# Side-chain changes in a nanobody against a cupin type-2 domain-containing protein

The target was a cupin type-2 domain-containing protein: MQIDPRTPTTKNPPEQFTGDVWLDPIASPRDEGQRMIVAKVRFAPGARTAWHSHALGQTLHITQGVAWVQPRGQEKVEATAGQTLYCPPGEEHWHGATPDSFMEHIAMLDAADDPATTTTWLEHVNDEDYRAVLRPPG

The starting nanobody, numbered sequentially along its chain, was: QVQLVESGGGLVQAGGSLRLSCAASGLILFSPYLAWFRRAPGKEREFVAAIRNTDSRTFYTDSVKGRFTISRDHAKNTVSLQMNSLRPEDTAVYYCATIWIFFDPFYWGQGTRVTVSA

Backbone model:
């Protein structure tokens, strides 16, 4: 057992995000057979990912603020702190903060055998799509 | 904290060979892959090769398969790229990188220039 050293927070590159996003690694595969990847990710107001998918899916646990999330071809939904979102393998989606507040989540996913497919990045989310109508609560 | 230092670049004639090396220092705890990327003049960086830390499985972009070989020396904490049958289109600055899987390269080296003359 070891206590990991602290690592600096990383700021996102603009190729994959709109607005300011910060990242703190928590876990990654270290030994044979491990696949788990975990990070804490913080979004400034208005910030969001590009559209993307994960070959083995992704789970998001919201720890602060309000997240906007949209699967491709579906309406945008809202999630708040304490809620958990599951994006199935291959599902294209984006997520981010609302225009009004910061959002923070834990991201959890599995490393794919082909590293190019662990995350497949697509186009940026323009302001029109970002501001689209939320799906009404069920 | 994390430093990646590339070496071995230079001028070589087409059909020739070159071996790049990357010395890694610091803790690369959260980087399941060590990798090589390259940037040709006027182009964006592109993936070349990666080696997975847990089992040394290797991955290559199609244009270099069969010509390039990535390898790792765990004792020296180095990664190498053996480049054979070089072509003028392989001319680029080559970067050693750590890949953290949902962000492409996490840490970069300064790069080493490879020039392949006709």
């Amino acid at each position: 057992m070891q206590i990991d050293p602290r690592t600096p927070t990383t700021k996102n590159p603009p190729e994959q995000f709109t607005g300011d996003v910060w990242l703190d690694p928590i876990a990654s595969p270290r030994d044979e057979g491990q696949r788990m990847i975990v990070a804490k990710v913080r979004f400034a107001p208005g910030a969001r990912t590009a559209w993307h998918s994960h070959a083995l899916g992704q789970t998001l646990h919201i720890t602060q603020g309000v997240a906007w999330v949209q699967p491709r071809g579906q309406e945008k939904v809202e999630a708040t702190a304490g809620q958990t979102l599951y994006c199935p393998p291959g599902e294209e989606h984006w997520h981010g903060a609302t225009p009004d507040s910061f959002m923070e989540h834990i991201a959890m996913l599995d490393a794919a055998d082909d590293p190019a497919t662990t995350t497949t990045w697509l186009e940026h989310v323009n302001d029109e799509d970002y501001r689209a109508v939320l799906r009404p609560p069920g | 904290q994390v430093q990646l230092v590339e070496s071995g670049g230079g001028l070589v004639q087409a059909g020739g060979s070159l071996r790049l090396s990357c010395a890694a220092s610091g803790l690369i705890l959260f980087s399941p892959y060590l990798a090589w990327f390259r940037r040709a003049p006027g182009k964006e960086r592109e993936f070349v090769a990666a080696i997975r830390n847990t089992d040394s499985r290797t991955f290559y972009t199609d244009s270099v398969k069969g010509r390039f070989t990535i390898s790792r020396d765990h004792a020296k904490n180095t990664v190498s790229l053996q480049m054979n049958s070089l072509r003028p289109e392989d001319t680029a600055v080559y970067y050693c990188a750590t890949i953290w899987i949902f962000f492409d390269p996490f840490y970069w080296g300064q790069g080493t220039r490879v020039t392949v003359s006709a």

All structures were predicted, and every shift in binding was scored computationally from them rather than measured.

## Arg52 to Ser

Changing the binder's Arg52 to Ser, in CDR2, gave a variant inferior by the score to the starting design. The arginine had formed a salt bridge with target Asp113 and a hydrogen bond to its backbone. The variant could not be placed reliably, probably because serine lacks both the charge and the reach.

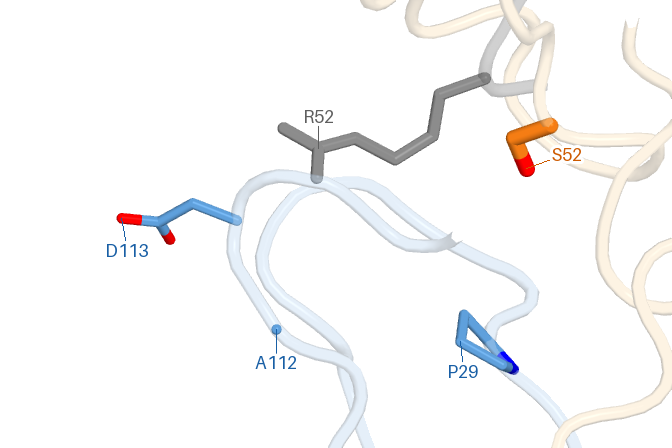
Arg52 to Ser, with the old side chain gray, the new one orange, and target Pro29, Ala112 and Asp113 blue. Here and below, any dashes link polar atoms that lie close in one sampled model; the discussion ignores those that don't recur across predictions.

## Leu29 to Trp and Phe106 to Leu

Together, Leu29 to Trp in CDR1 and Phe106 to Leu in CDR3 were superior by the score, and both entered the parent sequence. Leu29 had lain against target Asp4 and Arg30. The broader indole also covered Thr7, Ala27 and Ser28, while the backbone hydrogen bond to Ser28 passed to binder Phe30, which left target Ile26 and Ala27. Position 106 kept target Thr10 but lost Pro25. This trial alone could not apportion the gain.

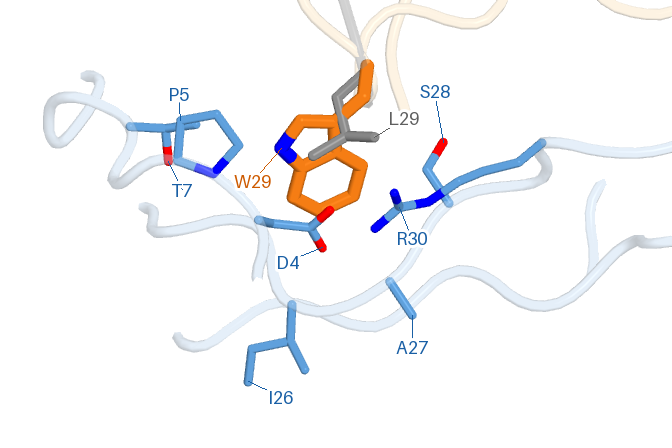
Leu29 to Trp beside target Asp4, Thr7, Ala27, Ser28 and Arg30.

## Trp29 to Glu and Phe59 to Tyr

Pairing Trp29 to Glu with Phe59 to Tyr in CDR2 proved inferior to the parent sequence. Phe59 had rested on target Asp113, Asp114 and Pro115, and the variant had no dependable binding geometry. A carboxylate near target Asp4 may have been unfavorable, but the added hydroxyl could also have contributed.

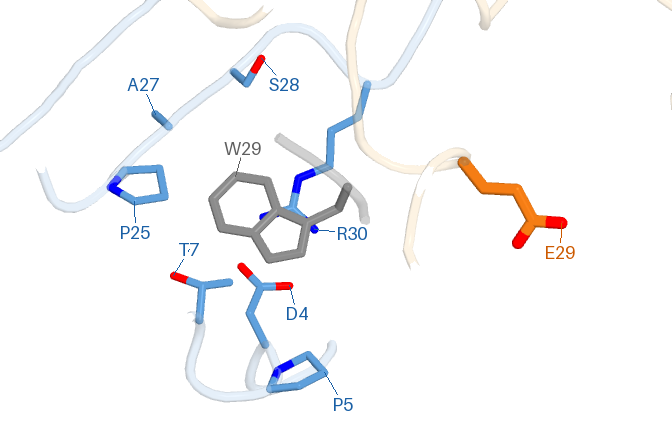
Trp29 to Glu, laid onto the earlier design's pose, near target Asp4, Thr7 and Arg30.

## Trp29 to Leu

Returning Trp29 to Leu was inferior by the score. Of the target patch under the indole, leucine reached only Asp4. Because Leu106 remained, this trial isolated the advantage of tryptophan over leucine, and Trp29 stayed.

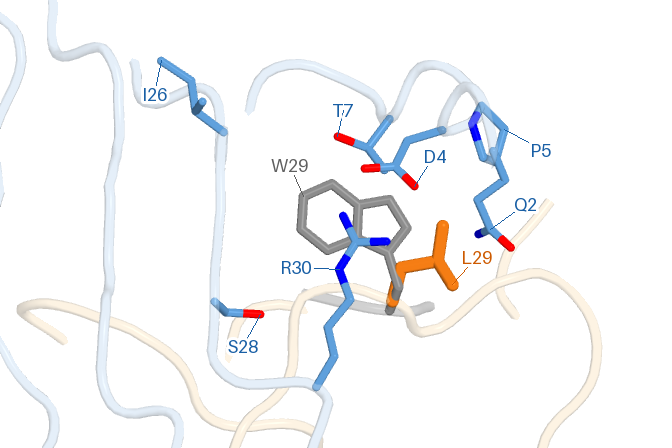
Trp29 to Leu with target Asp4, Thr7, Ser28 and Arg30.

## Trp29 to Asp

The score also rated Trp29 to Asp inferior to the parent sequence. No trustworthy arrangement of the complex emerged. Presumably the short, charged side chain suited this site poorly and was repelled by target Asp4.

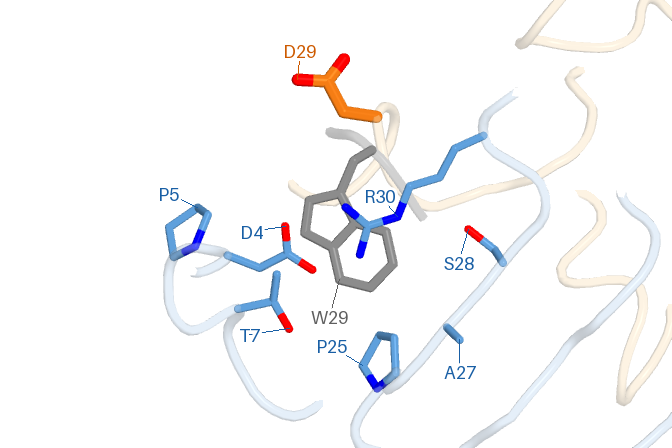
Trp29 to Asp near target Asp4, Thr7, Ala27 and Arg30.

## Phe30 to Asn

Phe30 to Asn, in CDR1, was about level by the score and was not retained. Asparagine preserved the contact with target Pro25 but gave up Thr7 and the backbone hydrogen bond to Ser28, suggesting that the ring added little overall.

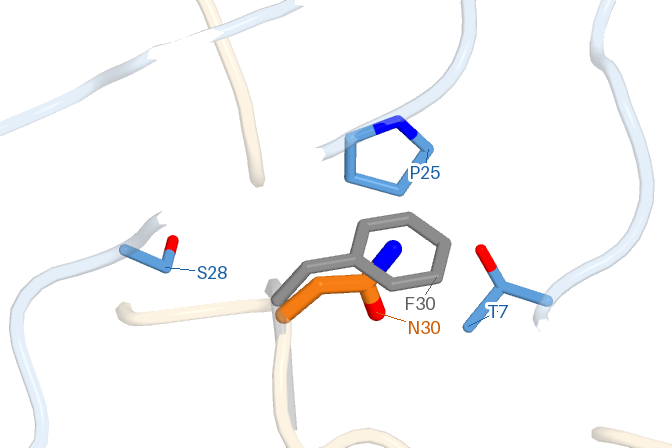
Phe30 to Asn with target Thr7, Pro25 and Ser28.

## Ser31 to Leu

With Ser31 to Leu in CDR1, the design was superior by the score and became the parent sequence. Serine had made no consistent contact, and leucine only grazed target Ser28, so the contacts did not explain the gain.

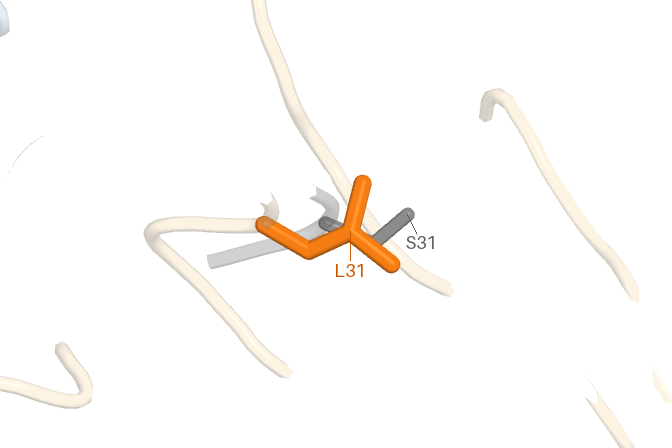
Ser31 to Leu, with no target residue near enough to be drawn.

## Tyr107 to Asn

Changing Tyr107 to Asn in CDR3 produced an inferior variant. A glancing contact with target Pro8 disappeared, although binder Phe102 gained a backbone hydrogen bond to target Trp121 and binder Asp104 met target Gln16. These shifts offered no clear cause; the tyrosine may have supported its own loop.

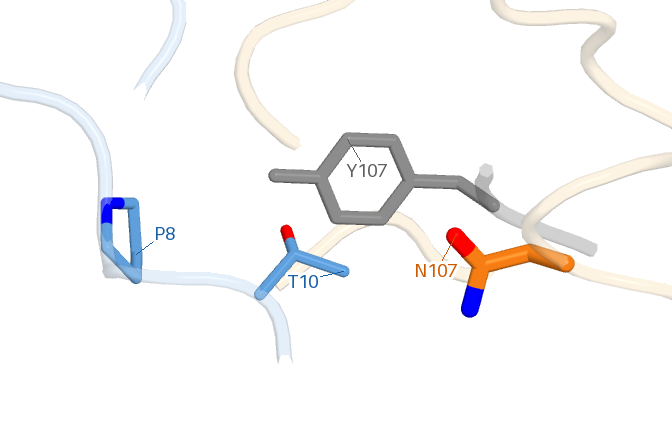
Tyr107 to Asn near target Pro8 and Thr10.

## Leu27 to Phe and Tyr33 to Arg

The CDR1 pair Leu27 to Phe and Tyr33 to Arg was far inferior by the score. Leu27 had no persistent contact in the parent sequence, whereas Tyr33 lay against target Pro115 and hydrogen-bonded to the backbone of Ala112. The variant's placement was uncertain. Losing the tyrosine seemed the likelier cause, though the changes were not separated.

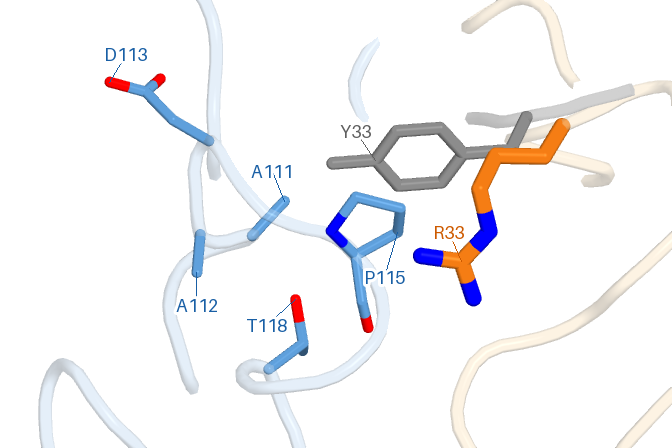
Tyr33 to Arg beside target Ala112, Asp113 and Pro115.

## Ile101 to Val

Shortening Ile101 to Val in CDR3 left the design inferior to the parent sequence. Valine still touched target Ile37 but lost Leu109 and the backbone hydrogen bond to Thr119, and binder Trp100 lost target Ala39. Isoleucine's extra carbon probably helped fill this hydrophobic patch on the target's strands.

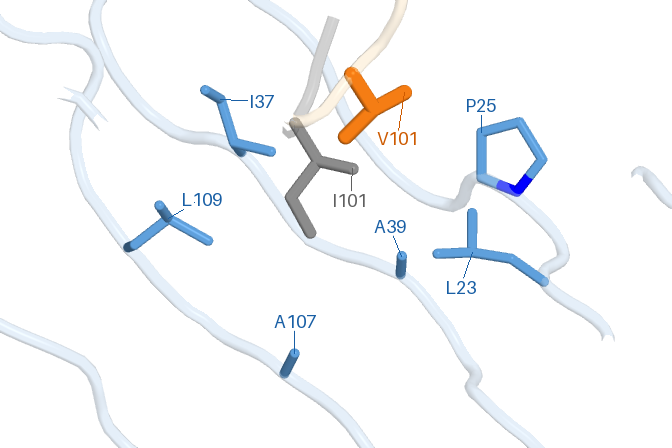
Ile101 to Val among target Ile37, Ala39 and Leu109.

## Trp100 to Phe

Trp100 to Phe, also in CDR3, was comparable by the score, and tryptophan was kept. Either ring covered target Leu23, Pro25, Ile37 and Ala39, so the smaller aromatic apparently sufficed. Elsewhere, binder Phe102 and Tyr107 picked up target Thr119 and Thr10, respectively, while binder Arg57 lost its packing against target Asp113.

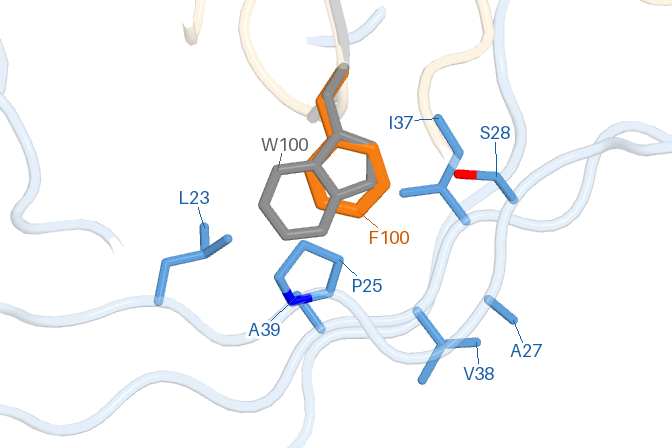
Trp100 to Phe with target Leu23, Pro25, Ile37 and Ala39.

## Thr54 to Gly

Thr54 to Gly, in CDR2, was far superior by the score and joined the parent sequence. Threonine had pressed against target Pro29, Arg30 and Asp31; glycine merely brushed these and Glu32. Meanwhile, binder Pro32 reached target Ile37, and binder Tyr33 added contact with target Ala111 and a hydrogen bond to Thr118. Removing the branched side chain may have relieved crowding or freed the backbone, letting CDR1 settle closer.

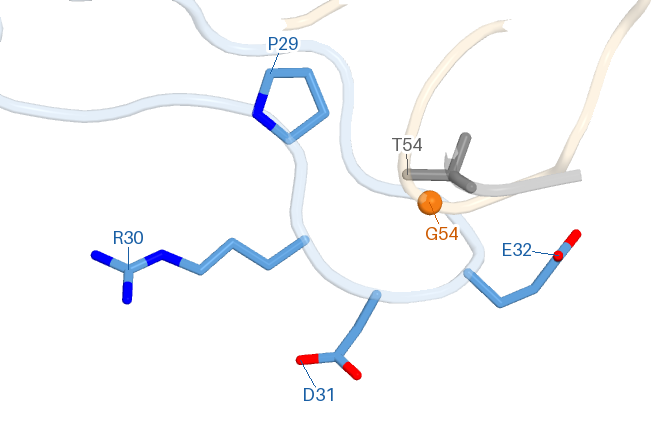
Thr54 to Gly beside target Pro29, Arg30, Asp31 and Glu32.

## Tyr33 to Leu

By the score, Tyr33 to Leu was far inferior. Leucine held on to target Pro115 but lost Ala111 and the hydrogen bonds to Ala112 and Thr118. Binder Trp29 also left target Ile26 and Ala27, and binder Pro32 left target Ile37. Tyrosine's combination of ring and hydroxyl therefore appeared to anchor much of CDR1.

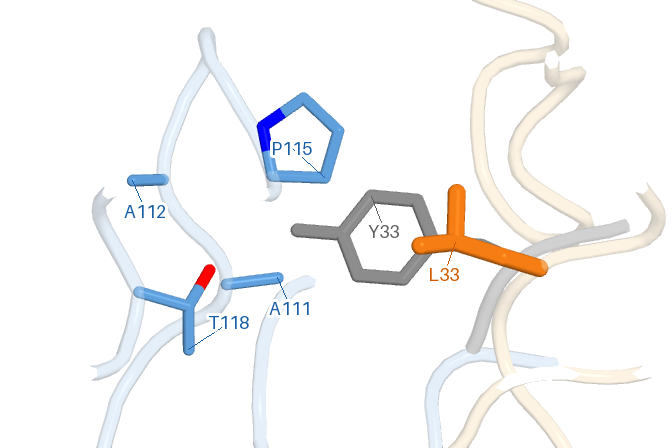
Tyr33 to Leu with target Ala111, Ala112, Pro115 and Thr118.

## Asp55 to Met

The CDR2 change Asp55 to Met came out inferior to the parent sequence. A salt bridge with target Arg35 gave way to a faint contact with Glu32. Binder Ser56 gained a hydrogen bond to that glutamate, but binder Arg57 lost packing against target Asp113 and sat near the like-charged Arg35. The aspartate had plausibly offset this cluster of positive charge.

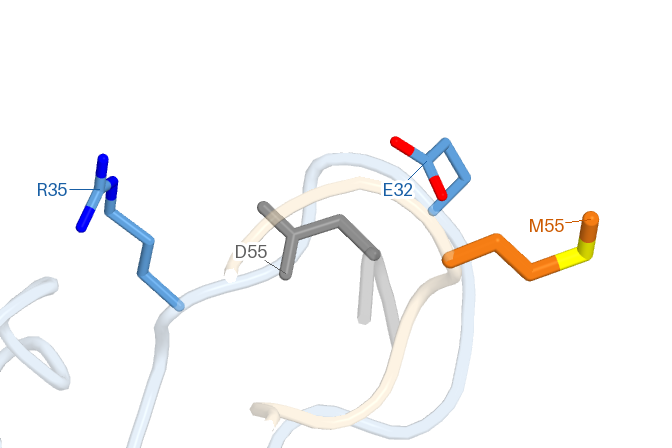
Asp55 to Met near target Glu32 and Arg35.

## Leu31 to Gln and Asp55 to Asn

Combining Leu31 to Gln with Asp55 to Asn was inferior by the score. Glutamine skimmed target Ser28 as leucine had, while asparagine lost the salt bridge to target Arg35, and binder Arg52 lost a hydrogen bond to the backbone of target Ala112. This was consistent with a preference for negative charge at position 55, although the glutamine may have shared responsibility.

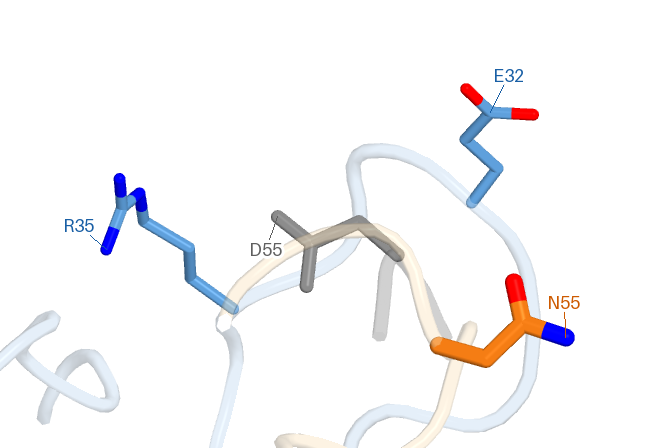
Asp55 to Asn near target Glu32 and Arg35.

## Trp29 to Met

Trp29 to Met was roughly equivalent by the score, leaving the parent sequence unchanged. Methionine kept only target Arg30, releasing Asp4, Thr7, Ile26 and Ala27. Binder Phe30 took over Asp4 and Ile26, which may have compensated.

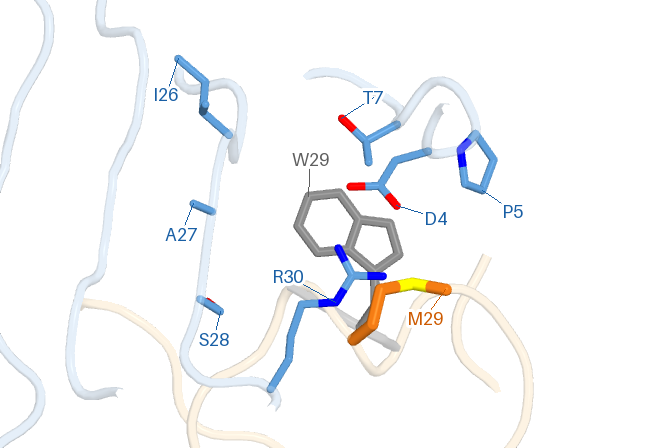
Trp29 to Met with target Asp4, Thr7, Ile26, Ala27 and Arg30.

## Leu29 to Trp, Ser31 to Leu, Thr54 to Gly and Phe106 to Leu

The best design overall carried these four changes, had a confidently predicted interface and was far superior by the score to the start: QVQLVESGGGLVQAGGSLRLSCAASGLIWFLPYLAWFRRAPGKEREFVAAIRNGDSRTFYTDSVKGRFTISRDHAKNTVSLQMNSLRPEDTAVYYCATIWIFFDPLYWGQGTRVTVSA

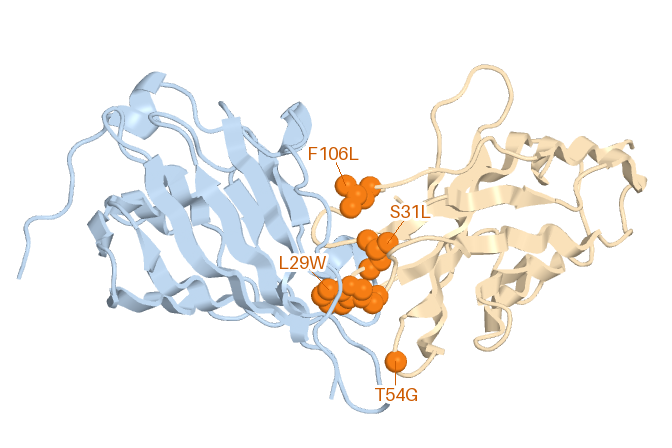
The final complex, with the target pale blue, the binder pale orange and side chains differing from the start as orange spheres.

The predictions favored a hydrophobic CDR3 across the target's strands around Leu23, Ile37 and Ala39. Binder position 100 accepted tryptophan or phenylalanine, and position 101 preferred isoleucine to valine. Binder Phe102 lay against target Phe17, Leu23 and Trp121, but was never varied.

Polar interactions completed the modelled interface. The favored binder used Tyr33 to pack against and hydrogen-bond with the target loop from Ala111 to Thr118, Arg52 to pair with target Asp113, and Asp55 to pair with target Arg35. It also had glycine at position 54, tryptophan or methionine at 29 and, for unclear reasons, leucine at 31 and tyrosine at 107. The predictions argued against acidic residues or leucine at 29, threonine at 54, removing the charge at 52 or 55 and, most strongly, giving up Tyr33.